Reshaping a minibinder against a bacterial DUF488 family protein

The target, a bacterial DUF488 family protein or one domain of it: MRRPPGIRVKRAEDPPAADDGIRFLVDRNWPRHLRQEAISVDGWLRDLAPSAALWRRFKDRPDRWGEFLTRYFAELDAKRRLWWPLAQAARKERVTLLYSTRDPLHNCAVALRQYLFAKLSSPGFLYRNSAKN

The starting minibinder, 93 residues long: MSEEERIARRAERIVRKMEELGLEEEARRLAELVEKIGPDYPELLEEFFIGFNVILVMAGRVSRELARKDINIMLRALEEEFEEEERRRRRRR

Computed backbone of the complex, before any changes:
């Protein structure tokens, strides 16, 4: 029985689960308290994390989450080449985005999942990805 | 290490991984595009390299043919973006 594809968010320190599928760390920095071998990941999506300037401005400010999302999504709009393959993978397999920061509700993995989910629902996204030979 | 050398090394790693997965035609096509695009638009290549790497990481979890399809979509997109950049450059003449 095939697992439903999609995007899950999970704390990097949590144990890997069999149904995590493909696991990507979404963070500008590798967690200092964990060795690289201690986190089981298939890739590190550093370039999809919020810019350092943006993160510095809004980290620890959950009261400004909406403004953070607006600005982060604008950064992601310029990075279709980086996130499109990830969104496409999520159509075919379970993708788990890992975060290592404190807030489980206001982190870049949550924000990235929200962005990708909106793109997967867009008719324009599907049209572009089905170009004929 | 110069920017040109860095890009060449990244391209070589991706091409080699494609070849290891049996995607020889796609690897050859990427190598051609890297030579065509790299002199004038190295940043474009760097962005696409990240996307290719994501697909290749997935290749062990999905069928080879599904990975091939996504690789070819990205190769076509890279070529289209190059052509758009070239049109923009000529527009000021």

The site on the target combined nonpolar side chains (Ile22, Phe24, Leu82, Trp84, Pro85, Ala89) with charged ones (Asp42, Asp47, Arg81, Lys92, Glu93). The binder faced it with helices 3 and 4. All structures and binding outcomes here were computed, and none was measured. Every substitution was made in the binder, and each design was built on and compared with the template, meaning the best sequence so far.

The first design, Phe48Met/Glu81Pro, changed two neighbors of target Arg81: Phe48 lay against it and Glu81 formed a salt bridge with it. The prediction was a large impairment. No reliable pose emerged. Proline removes the charge and tends to break helices, which may have disturbed helix 4.

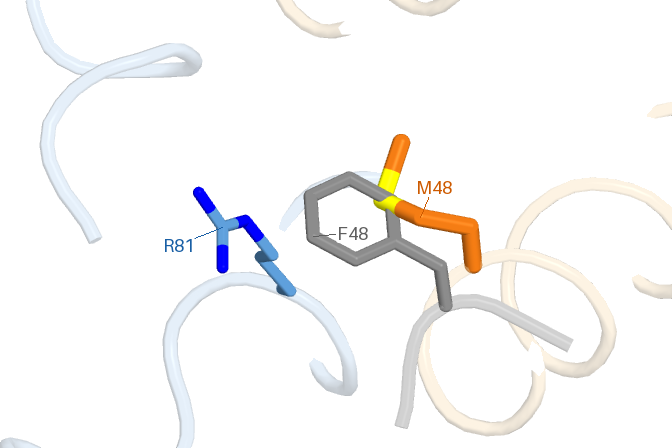
Phe48Met near target Arg81, with the old side chain gray, the new one orange and target residues blue. Only one of the repeated predictions is pictured each time, with dashes for its possible hydrogen bonds; the text counts only contacts that most of the models share.

Glu47Asp/Ile55Val/Leu66Met altered a salt bridge to target Arg81 and contacts with target Pro85 and Lys92, respectively. This variant seemed, in the model, to bind much less strongly. Its placement was uncertain, so contacts could not explain why such conservative changes cost so much.

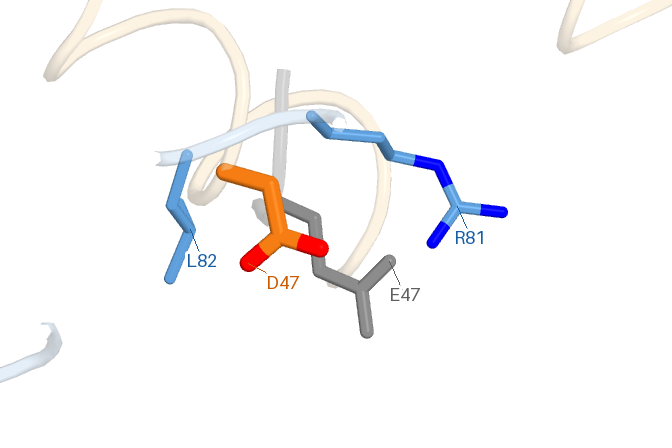
Glu47Asp near target Arg81 and Leu82.

In Met58Val/Ile73Glu, the methionine had touched target Ile22, Ala89 and Glu93, and the isoleucine target Trp84. Introducing the pair lowered predicted affinity. The model could not settle on a pose. A carboxylate is a poor partner for a tryptophan face, so Glu73 was a plausible cause.

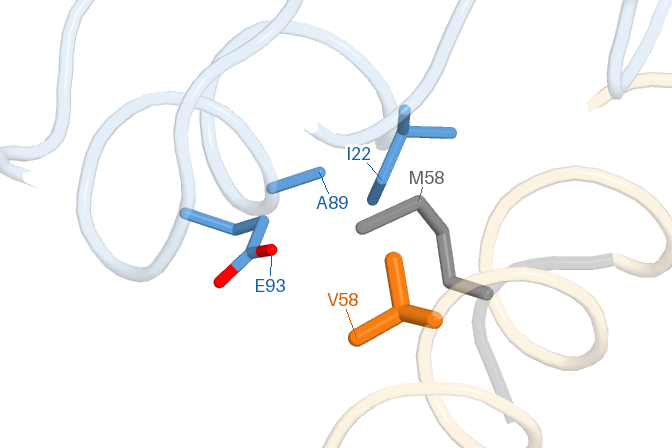
Met58Val near target Ile22, Ala89 and Glu93.

Leu44Phe/Glu47Leu/Phe48Tyr centered on target Arg81, which Leu44 grazed, Glu47 paired with and Phe48 rested on. A severe impairment was predicted. There was no dependable pose, but leucine cannot form a salt bridge, and the larger rings may have crowded the arginine.

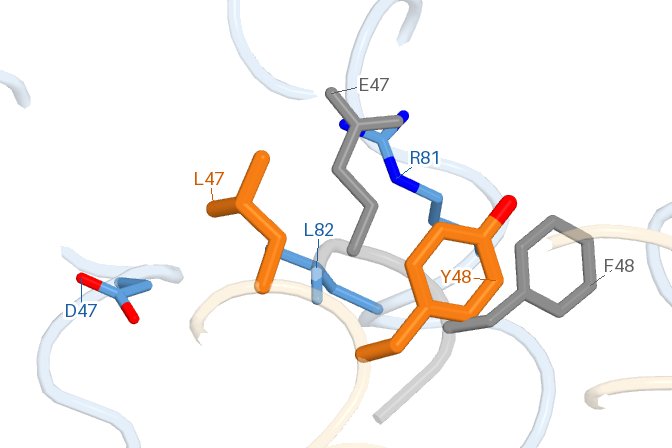
Glu47Leu/Phe48Tyr near target Asp47, Arg81 and Leu82.

Gly51Val/Met58Lys replaced a glycine that brushed target Arg81 and Pro85, along with the methionine beside target Ile22 and Ala89. Binding appeared far weaker in the prediction. The complex was left unresolved. Valine may have lacked room, and lysine brought charge to a largely nonpolar patch.

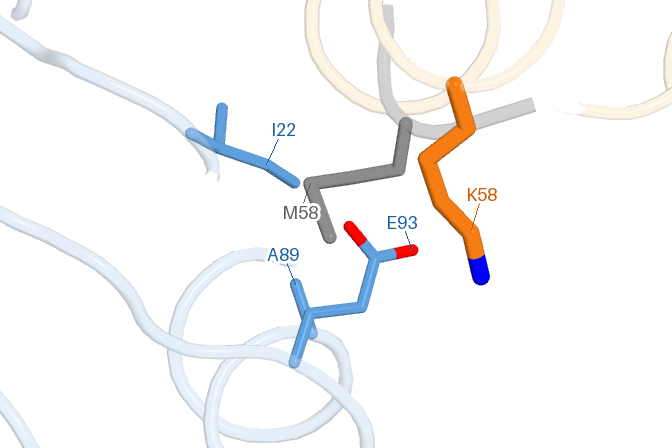
Met58Lys near target Ile22, Ala89 and Glu93.

In Met74Tyr/Glu85Phe, Met74 had lain on target Trp84 and Pro85, while Glu85 had no lasting contact. These substitutions greatly raised predicted affinity, and the design became the template. Tyr74 still covered Pro85 and added a hydrogen bond to the backbone of target Arg81. Binder Val54, Val57 and Met58 gained contacts with target Phe24, Ile22 and Lys92, respectively. Phe85 made no consistent contact, so the tyrosine was the likelier contributor, though it was not tested alone.

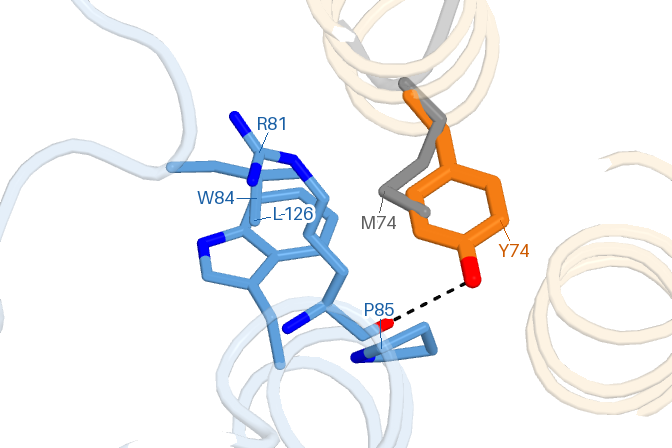
Met74Tyr near target Arg81, Trp84 and Pro85.

Tyr74Phe/Glu80Gln removed the hydroxyl that bonded to the target backbone and neutralized a glutamate with no regular partner. The computed result was a large impairment. Phe74 lay against target Arg81, Trp84 and Pro85, and Gln80 reached target Ala131. Ring packing apparently could not replace the hydrogen bond.

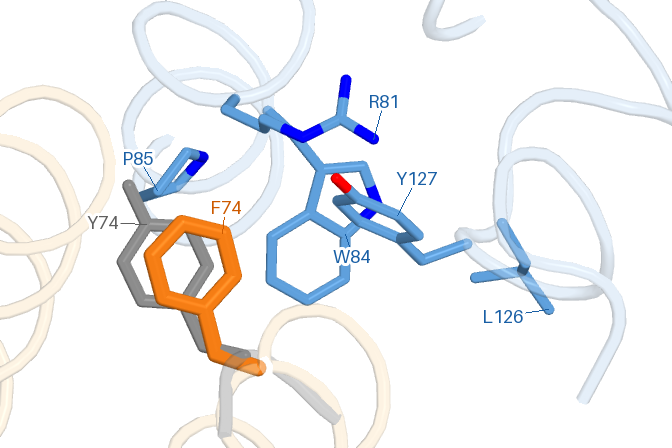
Tyr74Phe near target Arg81, Trp84 and Pro85.

In Val57Met/Lys69Arg/Ile73Glu, Val57 had touched target Ile22 and Asp42, Lys69 nothing consistently, and Ile73 target Trp84 and Tyr127. The variant was expected to bind much more weakly. No credible pose was found. Charge beside the aromatic rings was again a suspect, as was the longer side chain at 57.

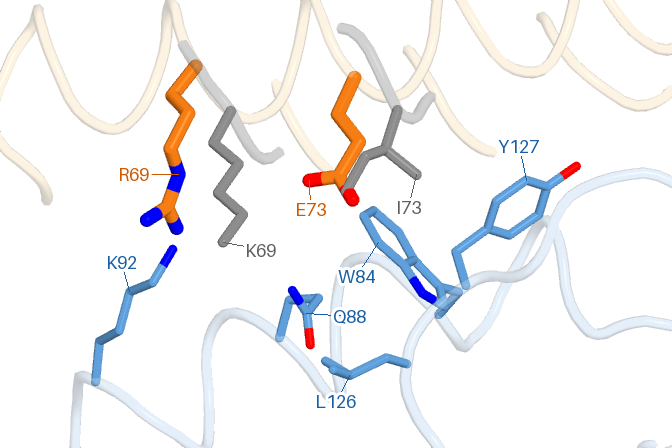
Ile73Glu/Lys69Arg near target Trp84, Gln88, Lys92 and Tyr127.

Glu47Arg/Gly51Asp/Tyr74Glu replaced a glutamate now resting on target Leu82, the glycine near target Pro85 and the hydrogen-bonding tyrosine. Together they sharply lowered predicted affinity. The pose was unreliable. Arg47 may have repelled target Arg81, while two new carboxylates would have flanked the nonpolar Pro85.

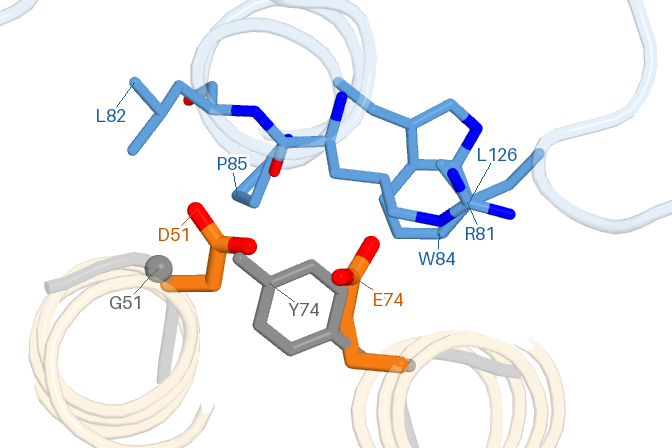
Tyr74Glu/Gly51Asp laid onto the earlier design's pose, near target Arg81, Leu82, Trp84 and Pro85.

Val57Ile/Val62Gly/Ile73Glu changed the contacts of Val57 with target Ile22 and Asp42, loop residue Val62 with target Lys92, and Ile73 with target Trp84 and Tyr127. The model indicated a major impairment. It offered no firm placement. Glu73 had now accompanied a predicted loss with different partners each time, which suggested that this position needed a nonpolar side chain.

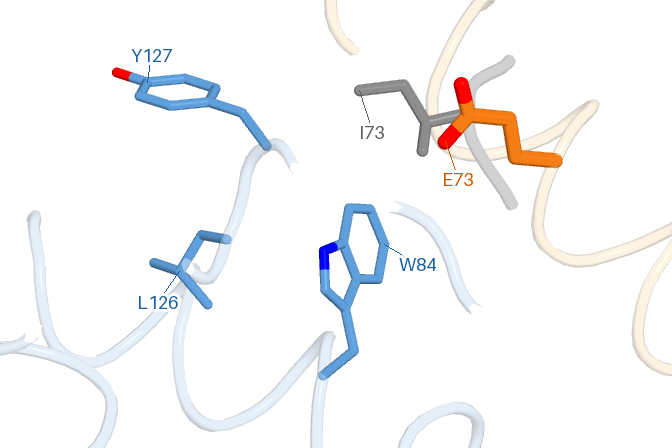
Ile73Glu near target Trp84, Leu126 and Tyr127.

Asp70Phe/Glu81Gln removed two acids. Asp70 had touched target Trp84, hydrogen-bonded to target Gln88 and paired with target Lys92, while Glu81 had paired with target Arg81. Modelled binding seemed far weaker. No trustworthy pose remained, probably because neither replacement could form a salt bridge.

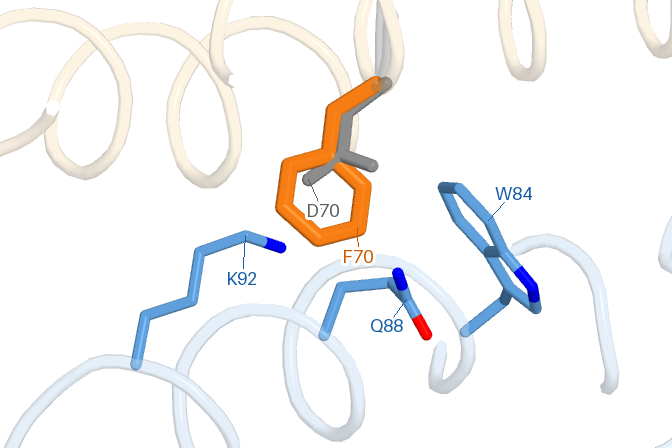
Asp70Phe laid onto the earlier design's pose, near target Trp84, Gln88 and Lys92.

In Glu47Asp/Met58Arg/Arg61Glu, Glu47 had touched target Leu82, Met58 and Arg61 had both touched target Ile22 and Glu93, and Met58 had also reached target Ala89 and Lys92. The substitutions cut predicted affinity steeply. The binder could not be placed with confidence. Arg58, like lysine earlier, put charge on a nonpolar patch, and Glu61 may have repelled target Asp42 and Glu93.

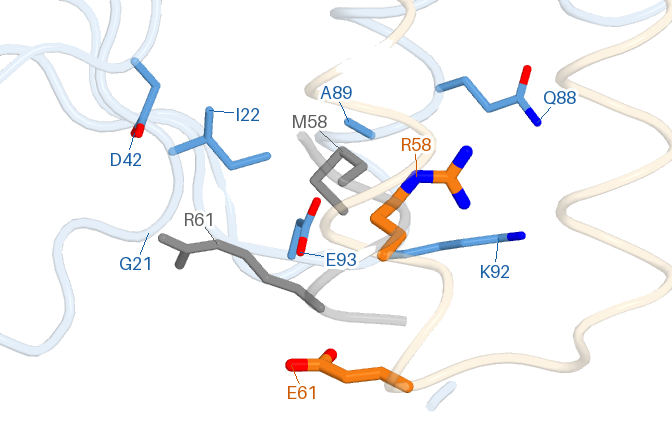
Met58Arg/Arg61Glu near target Ile22, Asp42, Ala89, Lys92 and Glu93.

Val54Trp/Tyr74Asp/Glu80Trp replaced the valine against target Phe24 and Pro85, the tyrosine bonded to the target backbone, and the unpartnered Glu80. A large impairment was computed. The pose was undetermined. Tryptophan may have overfilled the valine's space, and aspartate could supply neither the ring nor the hydroxyl of Tyr74.

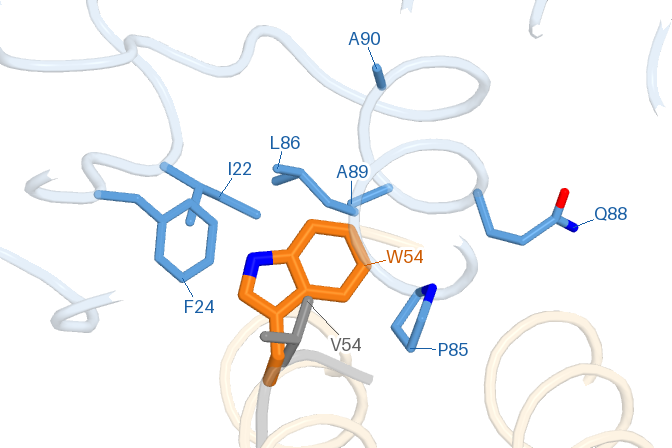
Val54Trp laid onto the earlier design's pose, near target Ile22, Phe24, Pro85 and Leu86.

In Ile55Leu/Met58Val/Leu78Phe, Ile55 had touched target Pro85, Met58 target Ile22, Ala89, Lys92 and Glu93, and Leu78 nothing steadily. The variant was predicted to bind more strongly and became the template. Leu55 reached target Trp84 as well as Pro85, Val58 kept only the nonpolar partners Ile22 and Ala89, and Phe78 stayed clear of the target. A better nonpolar fit may have outweighed drawbacks such as binder Glu46 approaching target Asp47, though no substitution could be credited alone. The tolerance of Val58 here further implicated Glu73 in their earlier pairing.

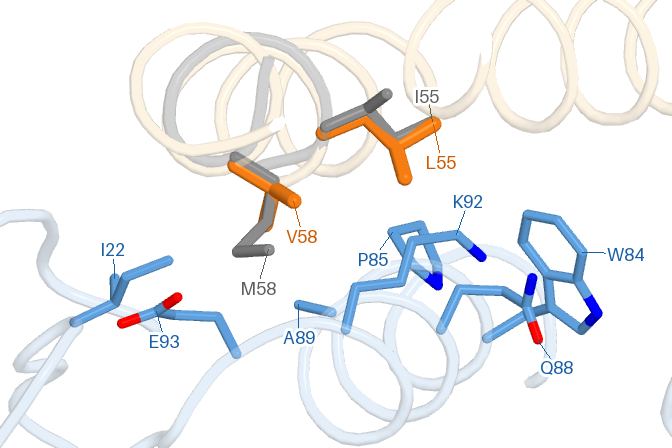
Met58Val/Ile55Leu near target Ile22, Trp84, Pro85 and Ala89.

Glu46Gln/Tyr74Phe neutralized the glutamate near target Asp47 and removed the hydroxyl bonded to the backbone of target Arg81. Introducing both greatly lowered expected affinity. Gln46 had no stable partner, while Phe74 touched target Arg81, Trp84, Pro85 and Tyr127, and several contacts shifted elsewhere. Relieving the repulsion apparently did not make up for the missing hydrogen bond.

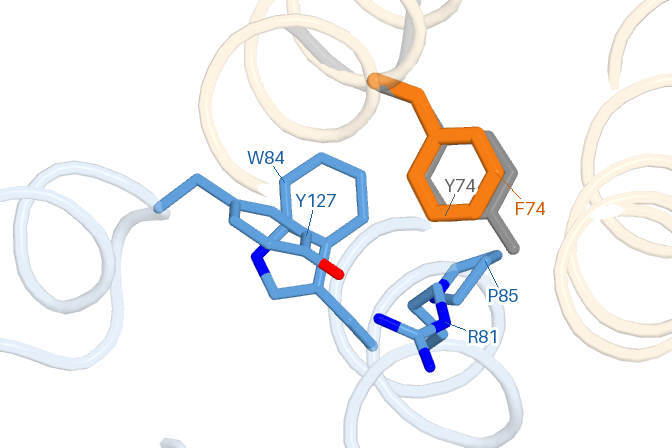
Tyr74Phe near target Arg81, Trp84, Pro85 and Tyr127.

Ile50Asn/Leu66Ser put polar groups where Ile50 had lain on target Leu82 and Leu66 had skimmed target Lys92. The prediction was roughly a wash, and the template was kept. Asn50 hydrogen-bonded to target Asp47, and Ser66 to Lys92. These bonds may have merely offset the lost nonpolar contact.

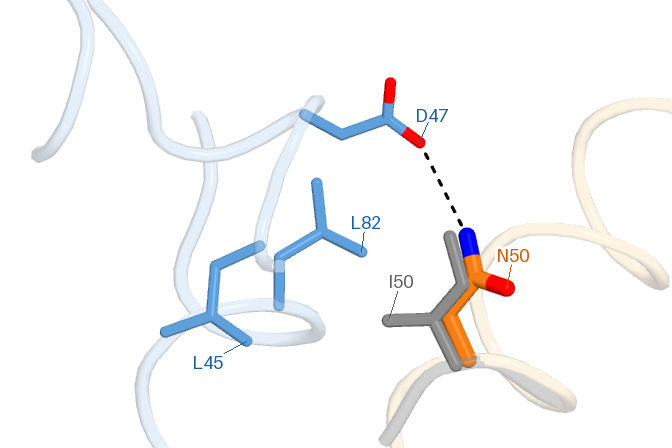
Ile50Asn near target Leu45, Asp47 and Leu82.

In Glu47Arg/Leu55Glu/Phe85Leu, Glu47 had paired with target Arg81 and touched target Leu82, Leu55 had covered target Trp84 and Pro85, and Phe85 had just reached target Arg81. The variant seemed, by computation, to bind much less strongly. No convincing pose resulted. Arginine facing arginine and an acid against nonpolar rings were both likely costs.

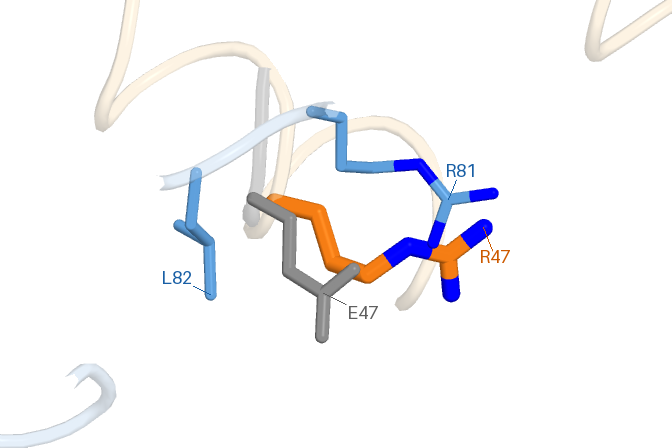
Glu47Arg laid onto the earlier design's pose, near target Arg81 and Leu82.

Phe48Ala/Gly51Ala removed the ring lying on target Arg81 and added a methyl group near target Arg81 and Pro85. The pair lowered predicted affinity by a wide margin. Ala48 lost contact, Ala51 pressed on Pro85, and binder Leu55 and Val58 lost target Trp84 and Ile22, respectively. Besides the missing ring, even a methyl at 51 may have nudged helix 3 out of place.

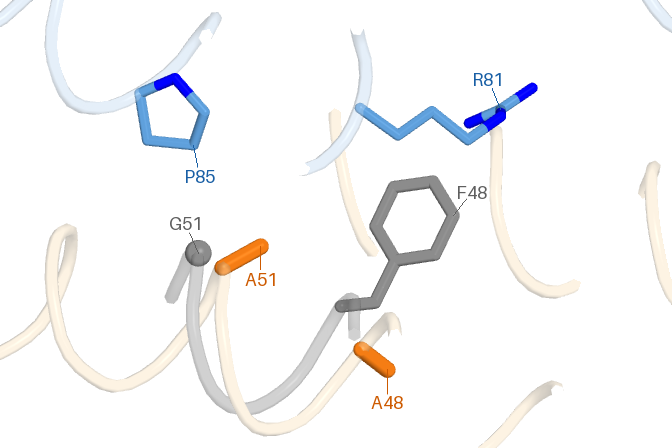
Gly51Ala/Phe48Ala near target Arg81 and Pro85.

Glu47Met/Tyr74Phe/Ala77Ser changed the residues that held target Arg81 by a salt bridge and a backbone hydrogen bond, plus an alanine without a steady partner. The forecast was a large impairment. Met47 only grazed target Arg81 and Leu82, Phe74 kept the ring packing, and Ser77 hydrogen-bonded to target Arg128. That new bond probably could not repay the loosened hold on Arg81, which also lost binder Phe48.

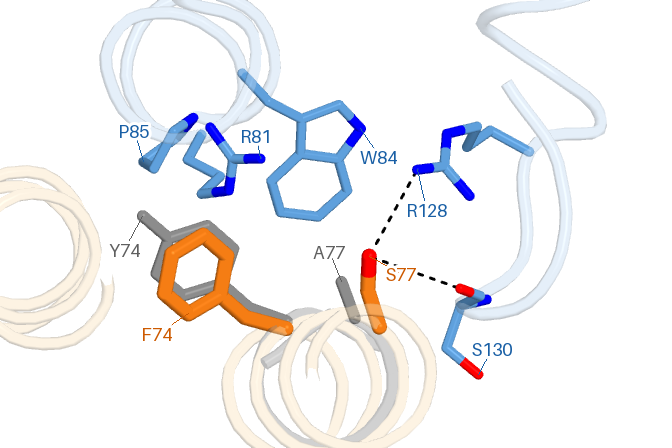
Tyr74Phe/Ala77Ser near target Arg81, Trp84, Pro85 and Arg128.

The best design overall carried Ile55Leu/Met58Val/Met74Tyr/Leu78Phe/Glu85Phe and was predicted to bind far better than the start, with a confidently modelled interface.

Its sequence: MSEEERIARRAERIVRKMEELGLEEEARRLAELVEKIGPDYPELLEEFFIGFNVLLVVAGRVSRELARKDINIYLRAFEEEFEEFERRRRRRR

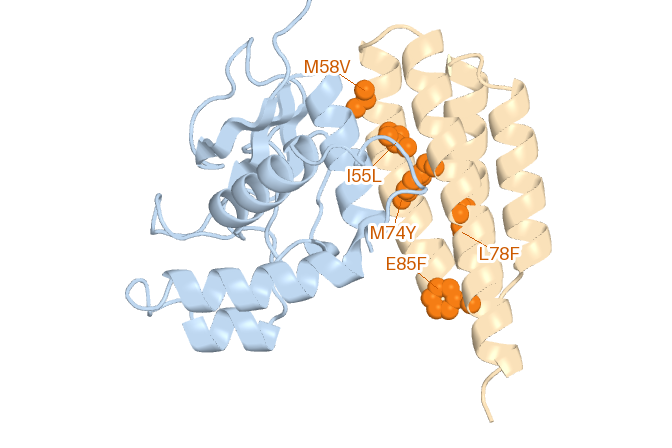
The whole final complex, with the target pale blue, the binder pale orange and side chains that differ from the start as orange spheres.

Although substitutions always came in groups, the predictions favored a consistent pattern. Target Arg81 was best met by binder Glu47 and Glu81 for charge, Phe48 for packing and Tyr74 for a backbone hydrogen bond. The target's nonpolar stretch, from Ile22 and Phe24 to Trp84, Pro85 and Ala89, suited binder Val54, Leu55, Val57, Val58 and Ile73, with glycine at 51 leaving room. Binder Asp70 complemented target Gln88 and Lys92, and binder Arg61 paired with target Asp42, while positions 50 and 66 tolerated small polar residues. The predictions argued against charge at binder positions 55, 58 and 73, added bulk at 51, 54 and 57, disturbing the salt bridges, and giving up the Tyr74 hydroxyl.